Researcher: The starting design is a nanobody (VHH) against a bacterial putative RNase H-like HicB family nuclease, possibly a single domain of it.

The target sequence is: MRKHKFKVILEQDENDGGYTVTVPALPGCITEGDTIQEALENAQEAIRGYLEALQIQGRPLPEKDIQLFYGEVEVSL

The nanobody starts as: QVQLVESGGGLVQPGGSLRLSCAASGFAFSKKMMTWVRQAPGKGPEWIATITRNGNKYYDDSTKGRFTISRDNAKNTLYLQMTSLKPEDTALYYCAKLRYFFSELGTVSIAYRGPGTQVTVSS

How does it sit on the target?

Modeller: Every structure and binding outcome here is a computed prediction, with nothing measured in an assay. Numbering runs sequentially along each chain, not by an antibody scheme.

The nanobody lies along a target strand, where its M33, R99 and F101 make backbone hydrogen bonds with the target's E32, T31 and I30, respectively. Its S103 continues the pairing with target loop residue G28. From CDR3, Y100, F102 and L105 rest against a target helix, while R53 in CDR2 reaches into an acidic patch.

Researcher: What does R53W in CDR2 do?

Modeller: Predicted affinity falls, so the starting design remains the parent, the best design so far. Arginine forms salt bridges with the target's D16 and D34 and a hydrogen bond to its G33 backbone. The variant has no reliable placement, but a bulky, neutral tryptophan probably suits this acidic patch poorly.

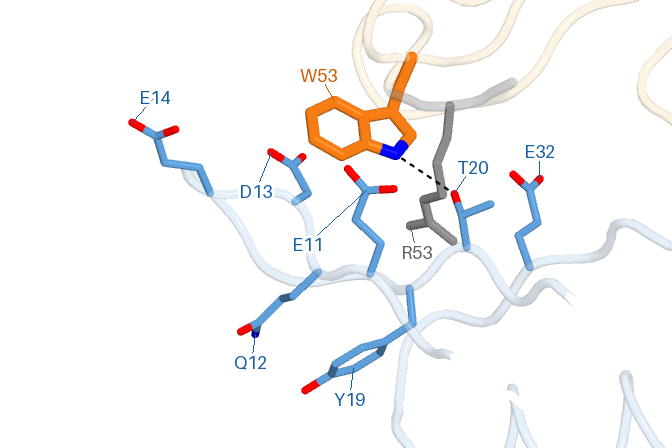
R53W is shown with the old side chain in gray, the new one in orange and target residues, including E11, D13 and E32, in blue. Here and below, any dashes link polar atoms that lie close in one sampled model; a bond that most other predictions lack is treated as absent in the text.

Researcher: And S103P in CDR3?

Modeller: It is far less likely to bind, by the model, and its position is uncertain. S103 pairs backbone to backbone with the target's G28. Proline lacks an amide hydrogen and restricts the backbone, and either could disrupt that pairing.

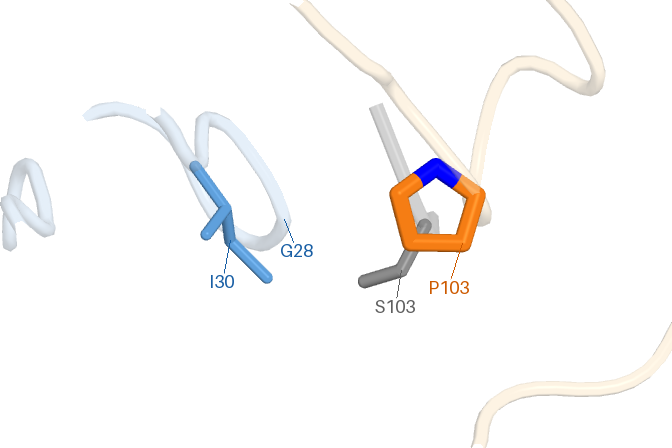
S103P is shown beside the target's G28 and I30.

Researcher: How does S30N in CDR1 fare?

Modeller: It is about level by the score, so the parent stays. Serine and asparagine both just graze the target's D16. The binder's N54 loses its hydrogen bond to target E11, at no apparent cost.

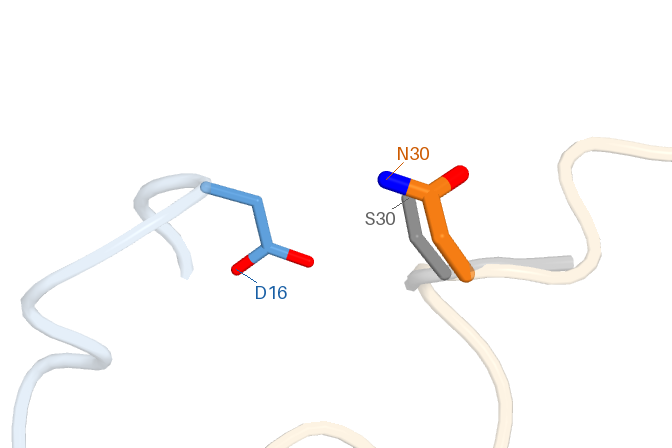
S30N is shown near the target's D16.

Researcher: What about N54H in CDR2 with E104L in CDR3?

Modeller: The pair is inferior by the score. In the parent, N54 hydrogen bonds to the target's E11 and touches D13, while E104 rests on the target loop at P27 and G28. The variant has no dependable pose, and either mutation could be responsible.

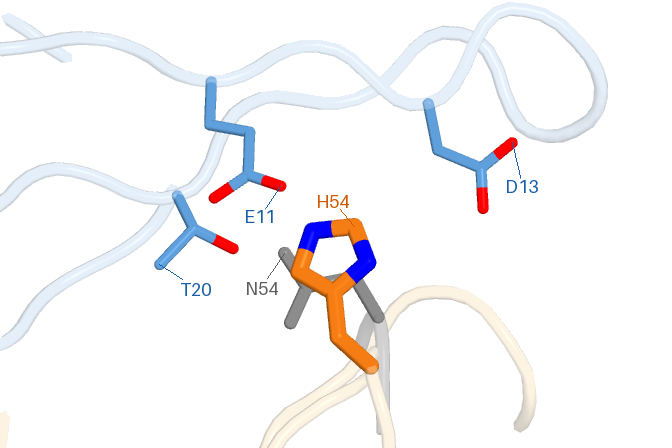
N54H is shown with the target's E11, D13 and T20.

Researcher: Suppose CDR2 takes both R53Y and Y58F.

Modeller: Predicted affinity falls, and the complex is uncertain. Y58 leans on the target's I30, and phenylalanine keeps its ring, whereas R53Y removes the charge that pairs with the target's aspartates. That loss is the likelier cause, given R53W, though this variant does not isolate it.

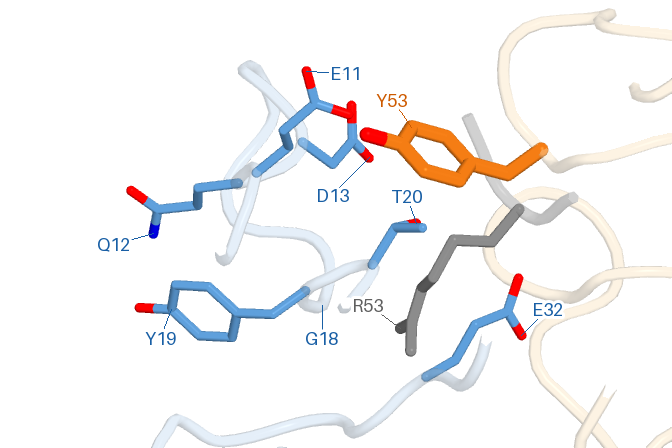
R53Y is shown among target residues including D13, G18 and E32.

Researcher: What happens with Y100K in CDR3?

Modeller: The variant is less likely to bind, by the model, which cannot place it reliably. Tyrosine spans the target's strand at T31 and its helix at E45 and A46. A flexible lysine probably cannot replace that broad ring, even with an acidic neighbour available.

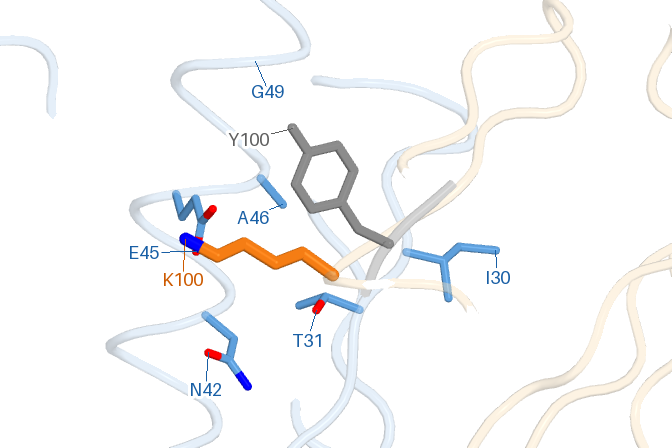
Y100K, laid onto the parent's pose, is shown with the target's T31, E45 and A46.

Researcher: And L98N with Y100Q, in the same loop?

Modeller: This variant is inferior by the score, with no trustworthy pose. L98 only brushes the target's E32, while Y100 lies against both strand and helix. Losing the ring may explain the result, but the two effects cannot be separated.

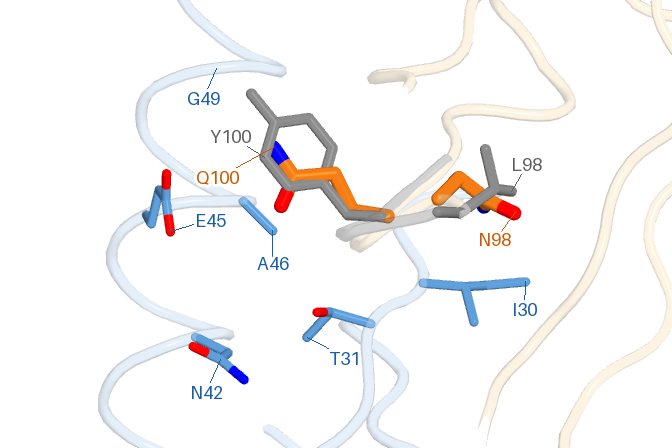
Y100Q and L98N are shown with target residues including T31, E45 and A46.

Researcher: How about T52H in CDR2?

Modeller: Predicted affinity falls. Threonine makes only glancing contact with the target's T20. A larger histidine might crowd that strand, but the variant's structure is too uncertain to tell.

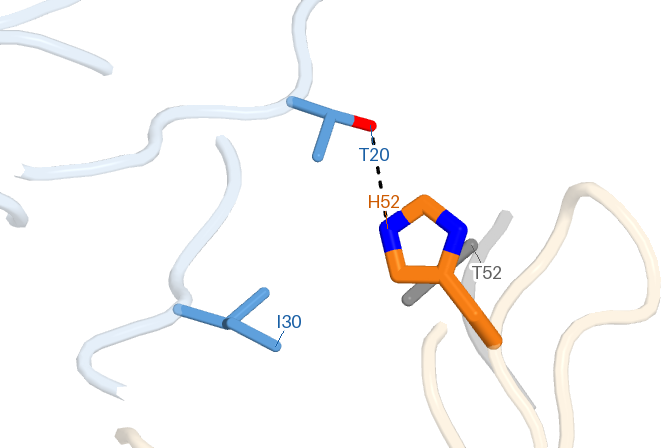
T52H is shown beside the target's T20 and I30.

Researcher: What does M33E in CDR1 give?

Modeller: It is far inferior by the score and has no settled placement. Methionine lies across the target's I30, T31 and E32. Glutamate would put a negative charge against hydrophobic I30 and beside acidic E32, both plausibly costly.

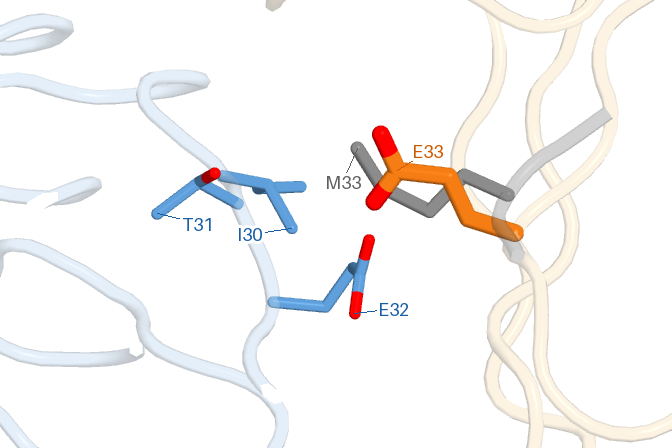
M33E is shown against the target's I30, T31 and E32.

Researcher: What about F101L in CDR3?

Modeller: Predicted affinity rises, and this variant becomes the parent. Leucine keeps both the backbone hydrogen bond and the packing with the target's I30, while the binder's M33 loses contact with target T31. The smaller side chain may fit more easily, but the contacts do not explain the gain.

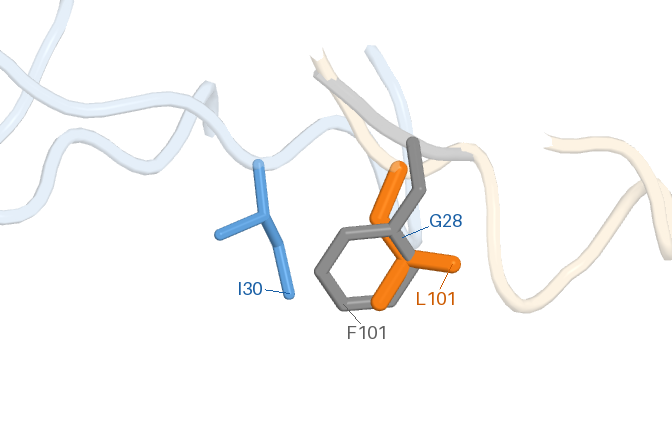
F101L is shown with the target's G28 and I30.

Researcher: And F102L with S103G, just along the loop?

Modeller: The variant is about as likely to bind, by the model, and is not kept. Leucine holds the target's G49 and Y50 but gives up C29 and A46. Glycine preserves the backbone bond to target G28, so that bond needs no serine side chain. Elsewhere, binder E104 leaves G28, while Y100 gains contact with target G49 and L105 a backbone bond to target Q57, perhaps compensating.

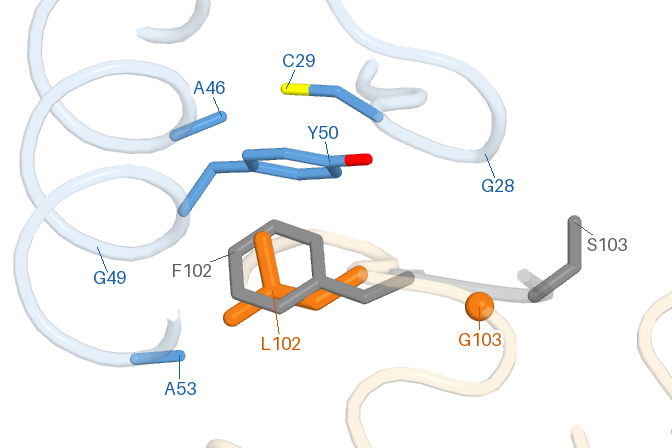
F102L and S103G are shown with target residues including G28, C29, G49 and Y50.

Researcher: How do T52S in CDR2 and E104L in CDR3 do together?

Modeller: They are inferior by the score. Serine settles against the target's T20, while residue 104 moves from the target's P27 and G28 to Q57. Some contacts appear, including a salt bridge from R53 to target E32, but the hydrogen bonds from R53 to target G33 and from R99 to target T31 disappear. E104L features in both this losing pair and the earlier one, which makes it suspect without proving it responsible.

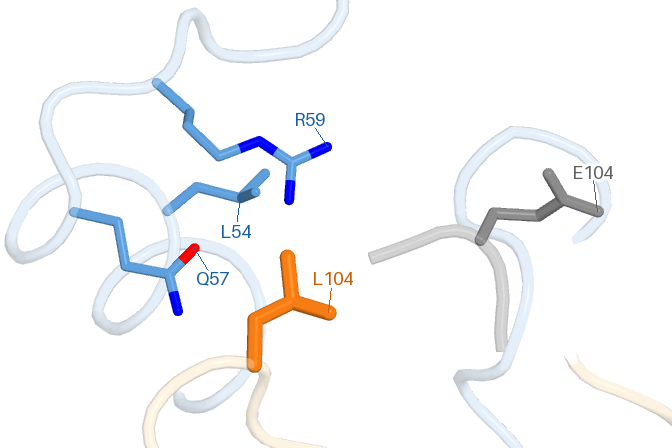
E104L is shown near the target's L54, Q57 and R59, with the parent laid onto the new pose.

Researcher: What does L101I in CDR3 do?

Modeller: Predicted affinity falls. Isoleucine keeps the same bond and packing with the target's I30, and binder L105 gains a backbone bond to target Q57, so the contacts offer no explanation. Branching nearer the backbone may fit less well here.

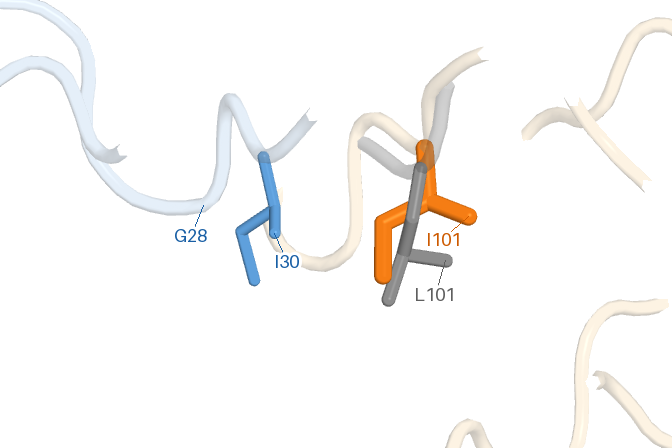
L101I is shown beside the target's G28 and I30.

Researcher: What about reversing a CDR1 charge with K31E?

Modeller: Predicted affinity holds about steady, and the parent stays. Glutamate still touches the target's D16, but brings like charge close to both D16 and D34. A new salt bridge from the binder's K32 to D34 may offset that repulsion.

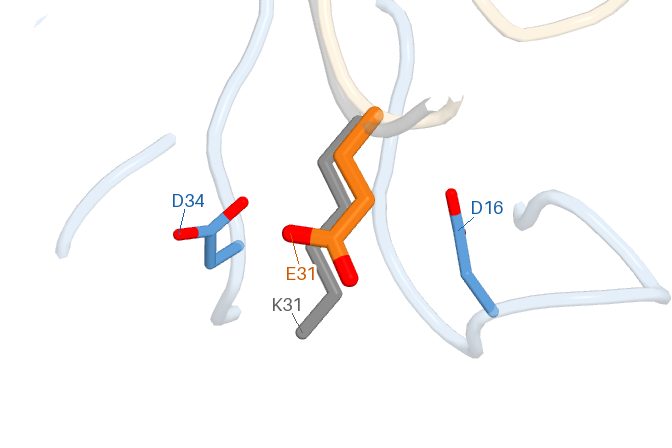
K31E is shown with the target's D16 and D34.

Researcher: And Y58L in CDR2?

Modeller: It is roughly equal by the score and is not carried forward. Tyrosine rests on the target's I30, which leucine scarcely reaches, suggesting that this contact contributes little.

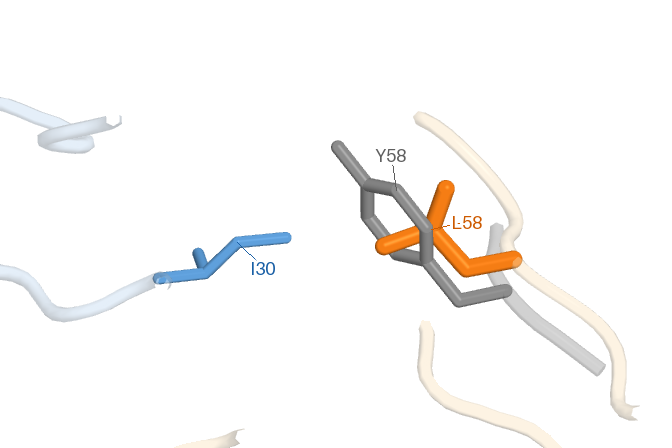
Y58L is shown near the target's I30.

Researcher: How does Y100E in CDR3 fare?

Modeller: It is far less likely to bind, by the model. Glutamate keeps tyrosine's contact with the target's A46 and adds a hydrogen bond to its backbone, while binder L105 gains one to target Q57. Those additions do not account for the drop. Losing the ring and bringing negative charge near the target's E45 probably outweigh them.

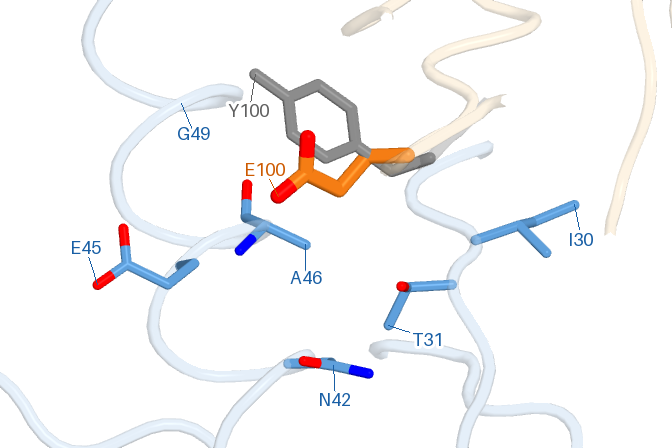
Y100E is shown among target residues including T31, E45 and A46.

Researcher: Suppose K31Y in CDR1 comes with L105K in CDR3.

Modeller: Predicted affinity falls sharply, leaving no reliable pose. In the parent, K31 touches the target's D16 and L105 lies against its Y50. Since position 31 tolerates glutamate, I suspect the charge introduced at the hydrophobic helix contact, though the new tyrosine could also contribute.

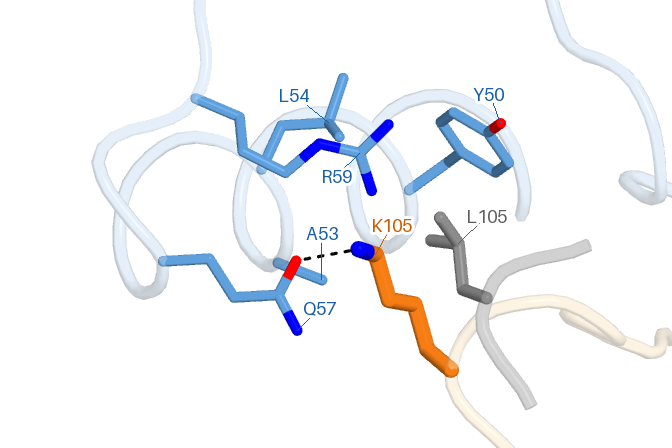
L105K is shown with target residues including Y50, L54 and R59.

Researcher: What about N56R in CDR2 with T107I in CDR3?

Modeller: The pair is superior by the score and becomes the parent. Asparagine hardly reaches the target's E11, whereas the longer, positive arginine forms a salt bridge with it. T107 has no consistent contact, and isoleucine just brushes the target helix at A53 and Q57. The salt bridge is a plausible reason, but neither mutation appears alone.

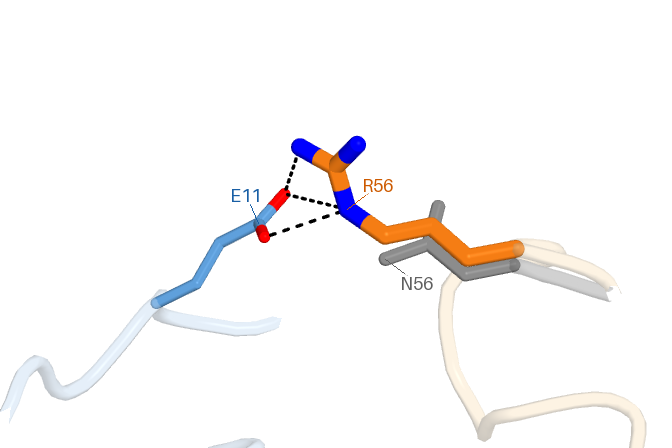
N56R is shown beside the target's E11.

Researcher: And L98A in CDR3?

Modeller: It is more likely to bind, by the model, and is kept. Leucine has no stable target contact in this parent, and alanine only grazes the target's E32. The binder's R53 gains packing on E32, while E104 loses contact with target G28. The effect may be indirect, with less bulk letting the loops settle.

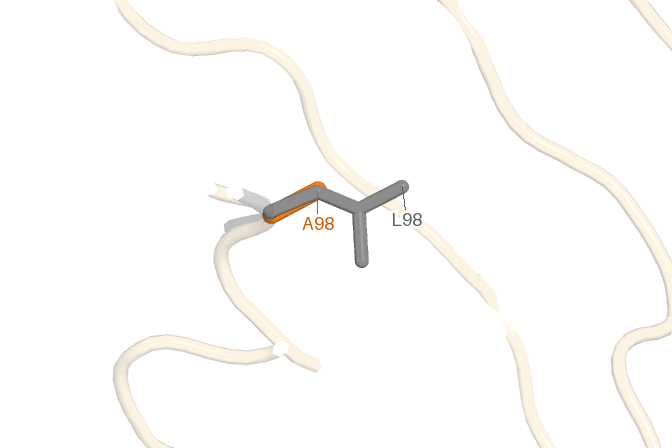
L98A is shown with no target residue close enough to be drawn.

Researcher: Which design is best overall?

Modeller: The one carrying L98A, F101L, N56R and T107I. It is far superior to the start by the score, and its interface is predicted with confidence.

Its sequence is: QVQLVESGGGLVQPGGSLRLSCAASGFAFSKKMMTWVRQAPGKGPEWIATITRNGRKYYDDSTKGRFTISRDNAKNTLYLQMTSLKPEDTALYYCAKARYLFSELGIVSIAYRGPGTQVTVSS

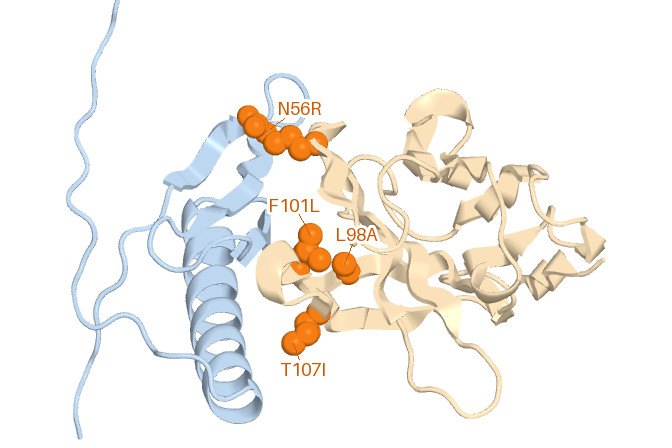
The whole final complex is shown with the target in pale blue, the binder in pale orange and side chains that differ from the start as orange spheres.

Researcher: So what does this target want from a binder?

Modeller: The predictions favor backbone hydrogen bonds along the target's G28 to E32 stretch, supplied by binder positions 33, 99, 101 and 103. Around them they favor hydrophobic packing: methionine at 33, leucine over phenylalanine or isoleucine at 101, and tyrosine at 100, with F102 and L105 covering the helix. For the acidic patch they favor arginine at 53, which in the final design bridges to the target's D13 and D34. Arginine at 56, facing target E11, is favored together with isoleucine at 107, and alanine is preferred to leucine at 98.

They argue against proline at 103, glutamate at 33 or 100, lysine at 100, an aromatic ring at 53 and histidine at 52. Leucine at 104 and lysine at 105 are doubtful, on evidence from paired mutations only. Binder positions 30, 31 and 58 look more forgiving, each accepting a substitution with little change in predicted affinity.